# Changing a minibinder against a DUF2384 domain-containing protein

The target was a DUF2384 domain-containing protein from Alphaproteobacteria.

Target sequence: MHGLAEAAQMPFVSEPVCASALLGGKRLLKQAVHDGLDAHQLIAAGLPGEALSYLEGQLTVLDAVAFEKAIGMSVRTLQRRRADPGQPLSVEQSGRVWKFAEILAKATAIMGSQRDAEEWLNEPAIGLNGHKPLDLLTTSAGAELVETLLGQIEYGVYV

Starting binder: MTLEELREEYEEFLKKAYKLLKYLQKKVRENPGNRAIEREAEDELQKMIMEQFAYQMRIRRMERQ

This is the structural model for those sequences.
Amino acid sequence: MHGLAEAAQMPFVSEPVCASALLGGKRLLKQAVHDGLDAHQLIAAGLPGEALSYLEGQLTVLDAVAFEKAIGMSVRTLQRRRADPGQPLSVEQSGRVWKFAEILAKATAIMGSQRDAEEWLNEPAIGLNGHKPLDLLTTSAGAELVETLLGQIEYGVYV
Amino acid sequence: MTLEELREEYEEFLKKAYKLLKYLQKKVRENPGNRAIEREAEDELQKMIMEQFAYQMRIRRMERQ
């Protein structure tokens, strides 16, 4: 299984690339994202509202209510963004949207499908003391807990 | 085993796992600084995390057959 383990590591190394793809890629984001510095620059500039709409359209299991909860944006806020599509998201909003995409991408790689990753986000987790990963994503502390849990799952798969 | 039997087994696992988790959290809290107790709790938690993940993947796989 050495060759398969090595091949699996390549998708893991490119998590920011996968997260950017969920947001519409270079064409929509107007820059390539390869690492955390690129992501920082993108977030600091503010994600385009089209990237938010694109990400929502990529979801296969999570509905609009779950998505809005995960990124901490109300239906009313999203409606205002659609009425002014040229205005980028705030830095805070962009950070939450990016973190969601990043965690979804990592979960997808670990679980082998985006559908399974989305289902996992909405299920109570023992490693999160019974909280759903989805319910923790709007704060940096919560997102860190979810990332730690994903690391624990990933480590156990290879050990 | 059938999907229904697997779901029943998963539900029973969850009941036992959350009881054990509550017990381990209490034990660690009541024994601050005890490295042996902390290590035991961490090892059991890791086992529960992996076992839950395995159940979830098995159930999803069977649901899609």

The structures were predicted, and computation, rather than measurement, decided whether each change strengthened, weakened or maintained binding.

## The hydrophobic center

We begin with Y18R/F53L, which ranked worse than the starting binder. Y18, on the binder's helix 1, had rested against target I126 and G130, while F53, on helix 2, had met target M111 and I153. The mutant could not be placed confidently on the target. A charge beside a nonpolar patch and a smaller side chain at 53 could each have weakened the fit.

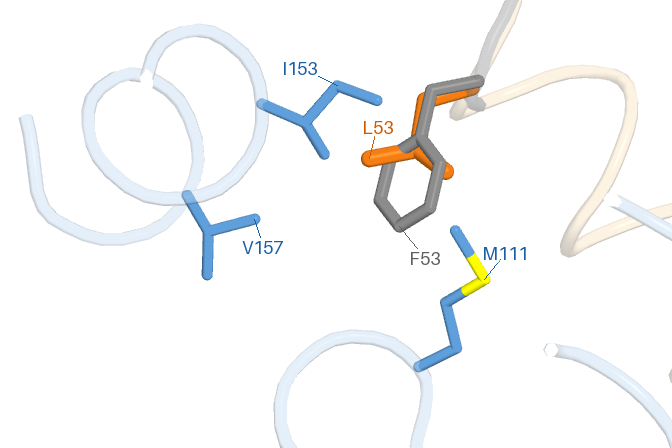
F53L near target M111, I153 and V157, with the mutant overlaid on the earlier pose; the old side chain is gray, the new one orange and target residues blue. These views use one predicted model apiece and draw its polar contacts as dashes; the discussion ignores those that don't recur across predictions.

I49L/R60E also ranked lower. On helix 2, I49 had touched target G127 and L149, and R60 had lain against target D116 and E119, forming salt bridges with E119 and E123. No reliable pose emerged. Glutamate would be expected to repel that acidic patch, although the altered branching at 49 may have mattered too.

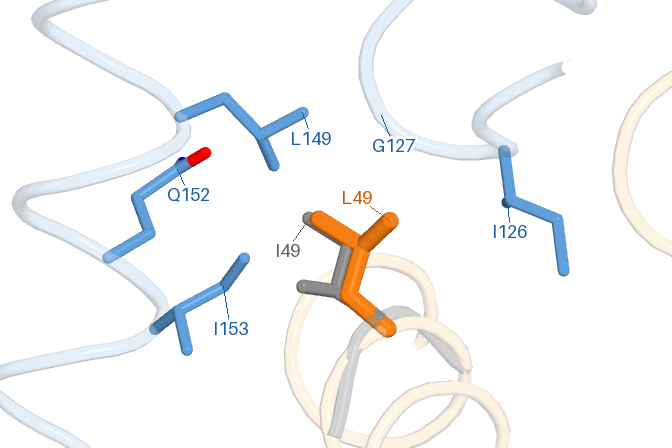
I49L overlaid on the earlier pose, among target I126, G127, L149, Q152 and I153.

## The rim and the outer surface

E30D/R61A was far superior by the score and became the working design. Neither position 30, on helix 1, nor 61, on helix 2, touched the target consistently before or after. Elsewhere, binder Q56 gained packing against target E123, and binder E63 came near the like-charged target E119. Those small differences do not explain so large a gain.

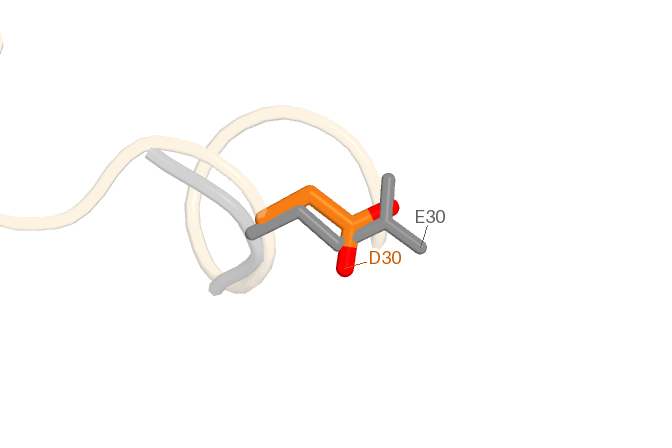
E30D, with no target residue near enough to be drawn.

Added to that design, E4A/Q46M ranked better, and both changes were carried forward. Position 4, early in helix 1, had no lasting target contact in either form. On helix 2, Q46 had hydrogen-bonded to the backbone of target Q152, and M46 packed against that residue instead. A flexible nonpolar side chain may suit this edge, but its contribution was never separated from that of E4A.

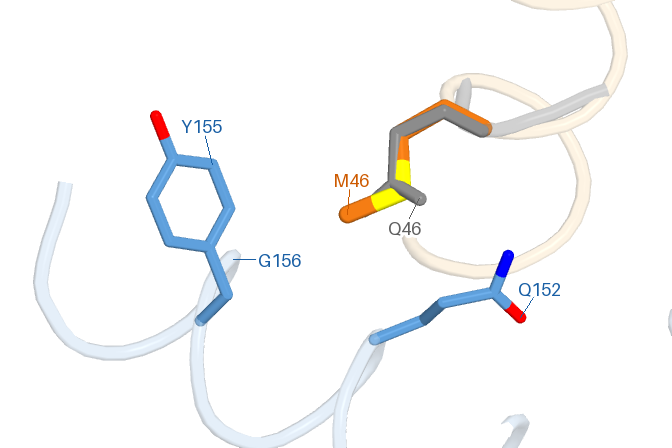
Q46M beside target Q152, Y155 and G156.

K26Q/P32A ranked far below the new working design. Position 26 on helix 1 and position 32 in the binder's connecting loop made no regular contact with the target, before or after. Yet binder M50 lost its packing against target I153. Proline restricts the backbone, so removing it might have altered how the helices sat together.

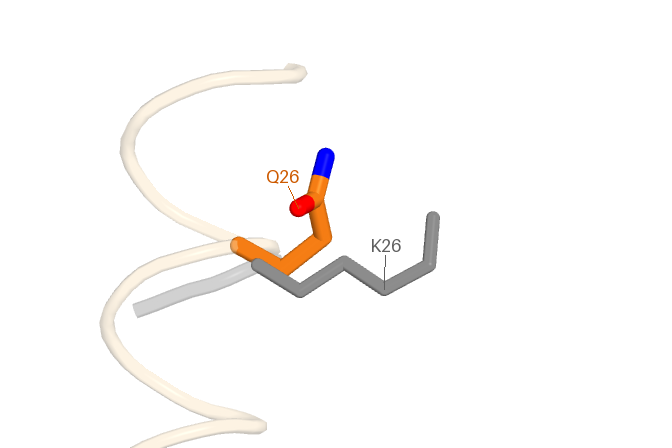
K26Q, with no target residue within drawing range.

R7K/P32A was likewise far inferior by the score. Neither R7, on helix 1, nor P32 had been a steady contact, and the mutant's placement was uncertain. Sharing P32A with the previous mutant made the loop proline a reasonable suspect, though it was never changed alone.

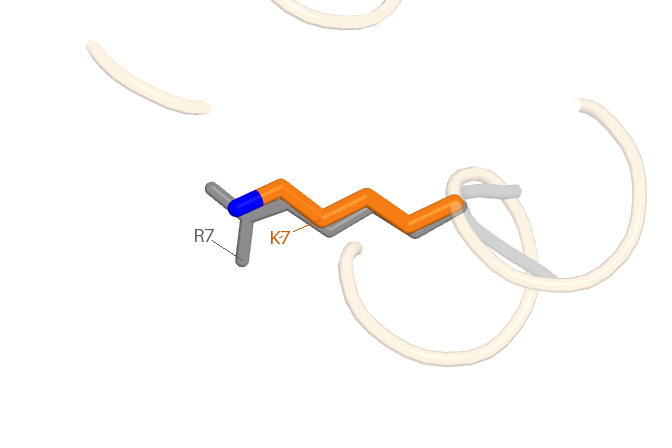
R7K overlaid on the earlier pose, with no target residue close enough to show.

## Helix 2 and the acidic patch

M50W/R60Y ranked about level with the working design and was not adopted. M50 had contacted target I153, G156 and V157, whereas W50 kept only G156. Y60 gave up arginine's salt bridges, but packed against target D116, E119 and W120, hydrogen-bonding to E123 and the W120 backbone. A positive charge at 60 was therefore dispensable in this pairing. The two changes may have offset each other, or both may have been nearly neutral.

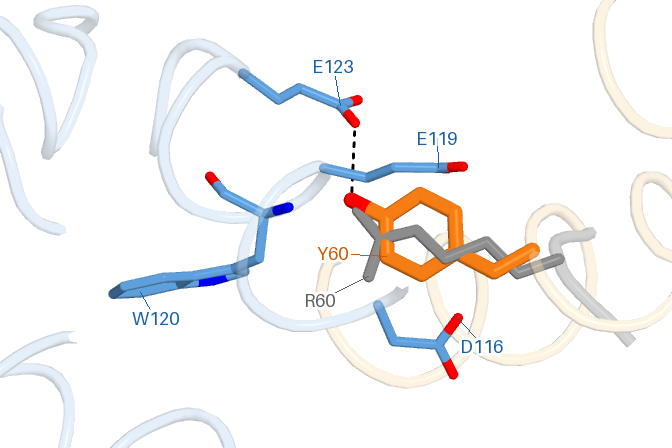
R60Y with target D116, E119, W120 and E123.

With M46L/R60N, the design ranked far worse. The binder adopted a different pose, in which L46 met target A21, L22 and Q58 rather than Q152, and N60 found no stable partner. Asparagine may have been too short to span the acidic patch as arginine and tyrosine had. Leucine's new contacts belonged to another site and said little about its fit at the original one.

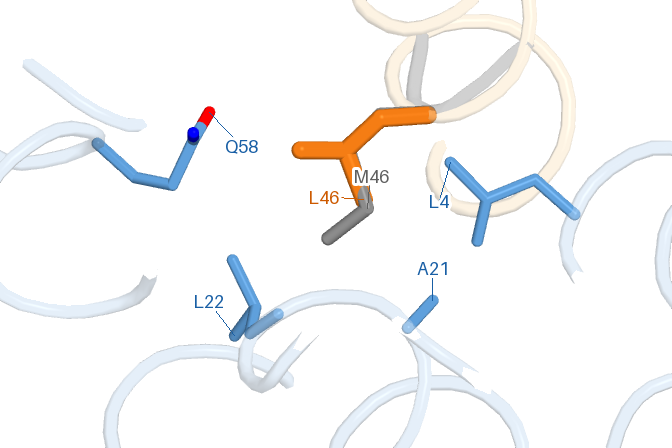
M46L near target L4, A21, L22 and Q58, with the old binder overlaid on the new pose.

L21E/R60T ranked far lower too. L21, on helix 1, had only grazed target I126 and N129. The pose changed, and neither E21 nor T60 held a target contact. Threonine lacks arginine's reach, while glutamate put a charge at the edge of a nonpolar patch, so either could have contributed.

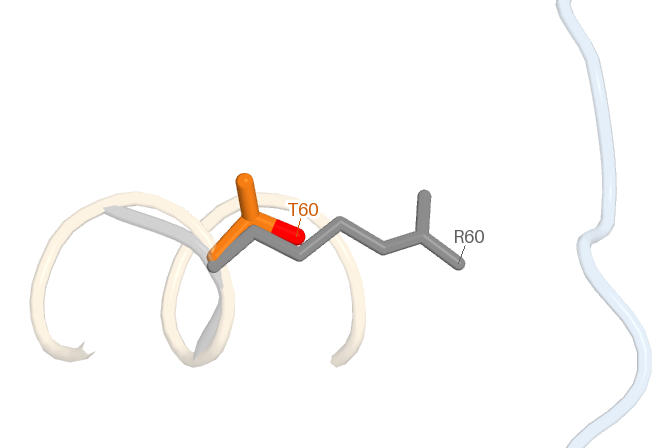
R60T with the old binder overlaid on the new pose and no target residue near enough to draw.

Combining the same threonine with another change, M50F/R60T proved far inferior by the score. In a different pose, F50 left the surface around target I153 for C18, L22, A105 and T108, and T60 again had no steady partner. The repeat cast suspicion on threonine, but a rigid ring might also have fitted less well than flexible methionine.

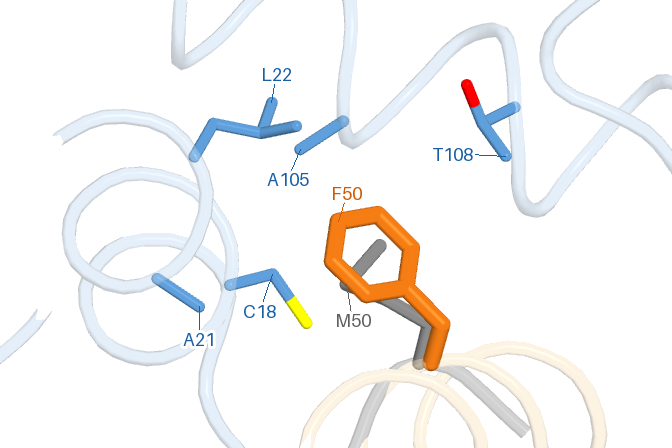
M50F near target C18, A21, L22, A105 and T108, with the old binder overlaid on the new pose.

## Around the target's I126 loop

Y18L/Q52L ranked far worse than the working design. There, Y18 had hydrogen-bonded to the backbone of target I126 as well as packing against I126 and G130. Q52, on helix 2, had also lain against I126 and bonded to the backbone of P124 and I126. The mutant gave no dependable pose. Leucine side chains cannot form hydrogen bonds, so the pair probably left the loop's backbone without important partners.

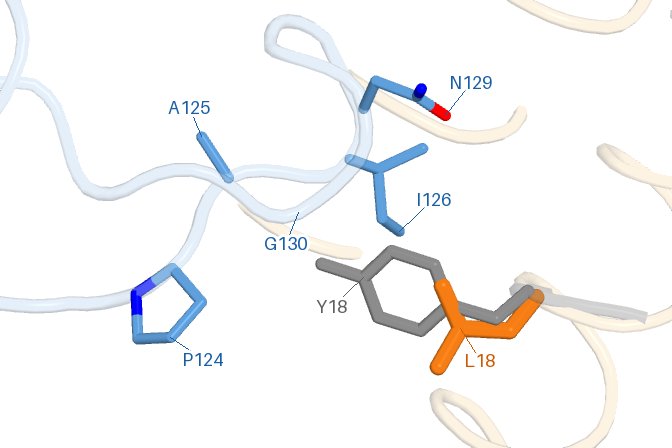
Y18L overlaid on the earlier pose, beside target P124, A125, I126, N129 and G130.

For L14V/R64N, the ranking was again far lower. L14, on helix 1, had helped enclose target I126, and R64, at the end of helix 2, had formed a salt bridge with target D116. The prediction did not settle on a trustworthy pose. Both replacements are shorter and less favorable to a helix, and asparagine also removes the charge, leaving several plausible causes.

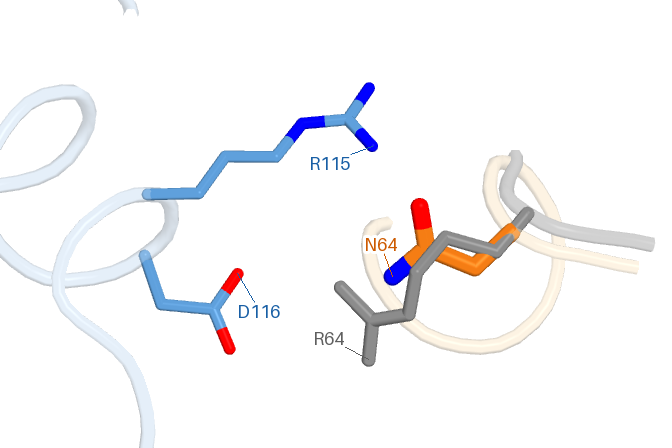
R64N overlaid on the earlier pose, near target R115 and D116.

M48V/Q52V was far inferior by the score. These helix 2 residues had both pressed against target I126, with Q52 adding its bonds to the loop backbone. In the altered pose, V48 just brushed target M10 and V52 met target V13. Two short, branched side chains presumably could not reproduce either the reach or the hydrogen bonding.

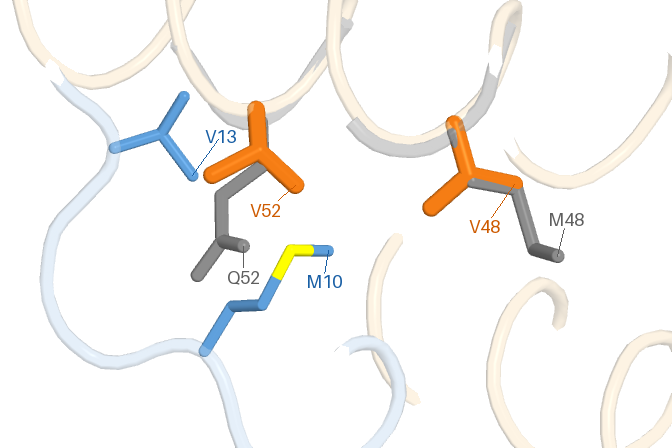
Q52V and M48V near target M10 and V13, with the old binder overlaid on the new pose.

Q52M/R60K ranked far lower, even though it roughly preserved length at 52 and charge at 60. The binder moved, with M52 against target V13 and K60 scarcely reaching target F12. Methionine lacks glutamine's amide, and lysine lacks arginine's broad hydrogen-bonding group. Every nonpolar replacement of Q52 had fared badly, suggesting that its amide mattered, though each came with a second change.

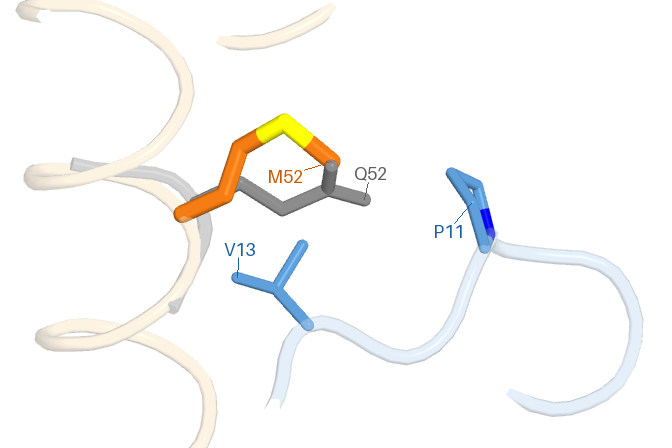
Q52M near target P11 and V13, with the old binder overlaid on the new pose.

Y18W/L45I also ranked far worse. W18 stayed on the target loop, touching P124 and A125 as well as I126 and G130, but tyrosine's hydrogen bond to the I126 backbone was gone. On helix 2, I45 lost leucine's faint contact with target I126 and G127, and binder L14 no longer packed against I126. The broader ring may have disturbed its neighbors; touching more of the loop did not rescue this pair.

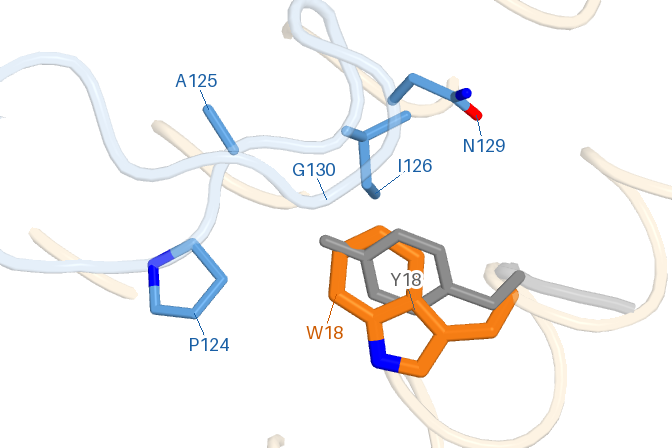
Y18W against target P124, A125, I126, N129 and G130.

## Contacts along both helices

Y10V/I49T ranked far below the working design. Y10, on helix 1, had packed against target E123 and hydrogen-bonded to it. The binder took another pose, with V10 lacking a steady contact and T49 meeting target C18 and A21 instead of G127 and L149. Losing tyrosine's hydroxyl and putting a smaller, polar residue into a nonpolar contact could both have been costly.

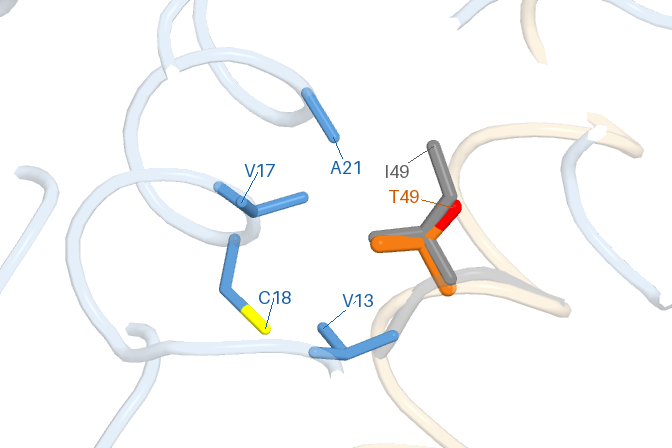
I49T near target V13, V17, C18 and A21, with the old binder overlaid on the new pose.

A17K/Q25N was far inferior by the score as well. On helix 1, A17 had sat against target I126 and Q25 had hydrogen-bonded to target N129. In the new pose, K17 bonded to the backbone of target A8, while N25 lightly touched target M1, A5 and Q9. Lysine may have been too large for alanine's space, and asparagine too short to reach N129.

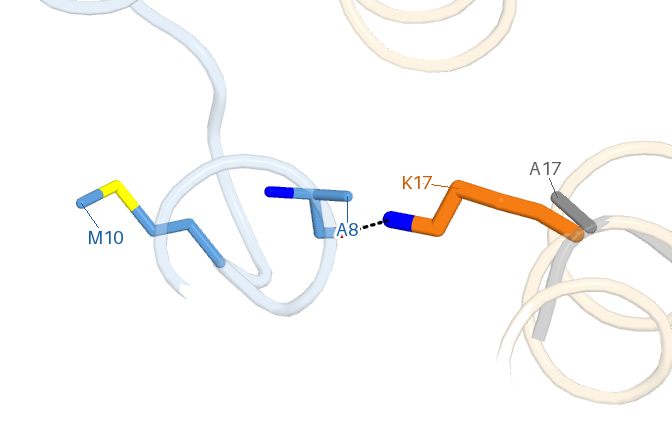
A17K near target A8 and M10, with the old binder overlaid on the new pose.

L21I/F53Y ranked far worse, and its pose shifted. I21 met target L4 and A8 instead of skirting the I126 loop. Y53 left target M111, I153 and V157 for V13, C18 and A109. The binder also lost the hydrogen bonds from Y10 to E123 and from Q25 to N129, along with M50's packing against I153. Tyrosine's hydroxyl may have been unwelcome in phenylalanine's nonpolar site, though L21I could share the responsibility.

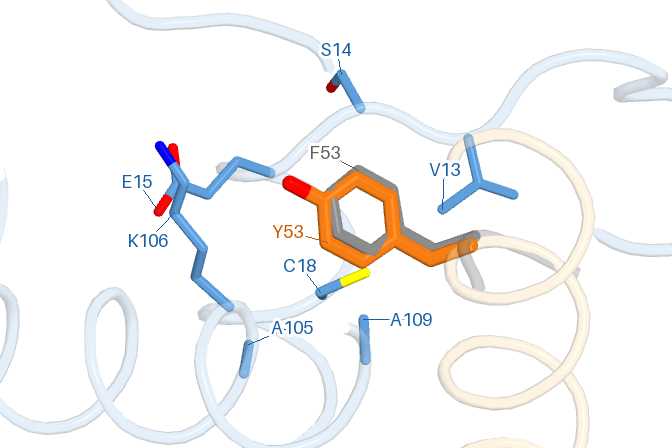
F53Y near target V13, S14, E15, C18, A105, K106 and A109, with the old binder overlaid on the new pose.

## The whole interface

The best design overall carried E4A/E30D/Q46M/R61A. It ranked far higher than the starting binder, and its interface was predicted with confidence.

Final binder: MTLAELREEYEEFLKKAYKLLKYLQKKVRDNPGNRAIEREAEDELMKMIMEQFAYQMRIRAMERQ

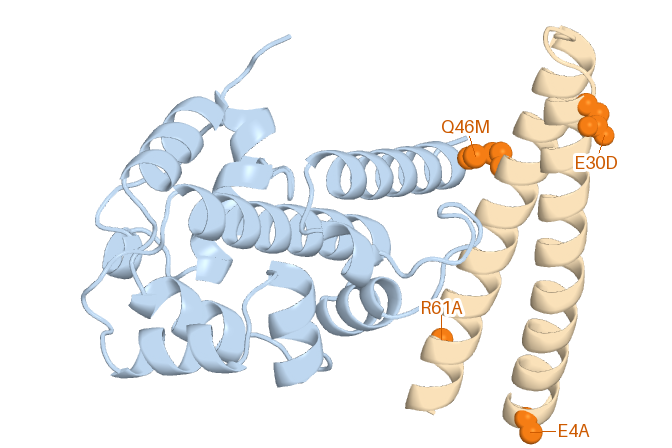
The final complex, with the target pale blue, the binder pale orange and side chains that differ from the start shown as orange spheres.

So what did this target want? Every mutant carried two changes, which makes the preferences at single positions inferences.

Above all, the predictions favored a close fit around target I126, supplied by binder F13, L14, a small A17, Y18 and M48. They favored polar partners along that loop too: Y18 and Q52 for its backbone, Y10 and Q56 for E123, and Q25 for N129.

Beside the loop, they favored nonpolar side chains on helix 2: I49 against target G127 and L149, M50 and F53 against I153 and V157, F53 and M57 against M111, and M46 against Q152. At the acidic patch of D116, E119 and E123, they favored the long arginines at 60 and 64, with tyrosine at 60 tolerated alongside M50W.

The predictions argued against short or acidic residues at 60, nonpolar replacements for Q52, added charge around I126, and probably the loss of the loop proline, P32. Even conservative swaps at the interface appeared in pairs that ranked far lower, while the largest predicted gain came from two positions with no steady target contact.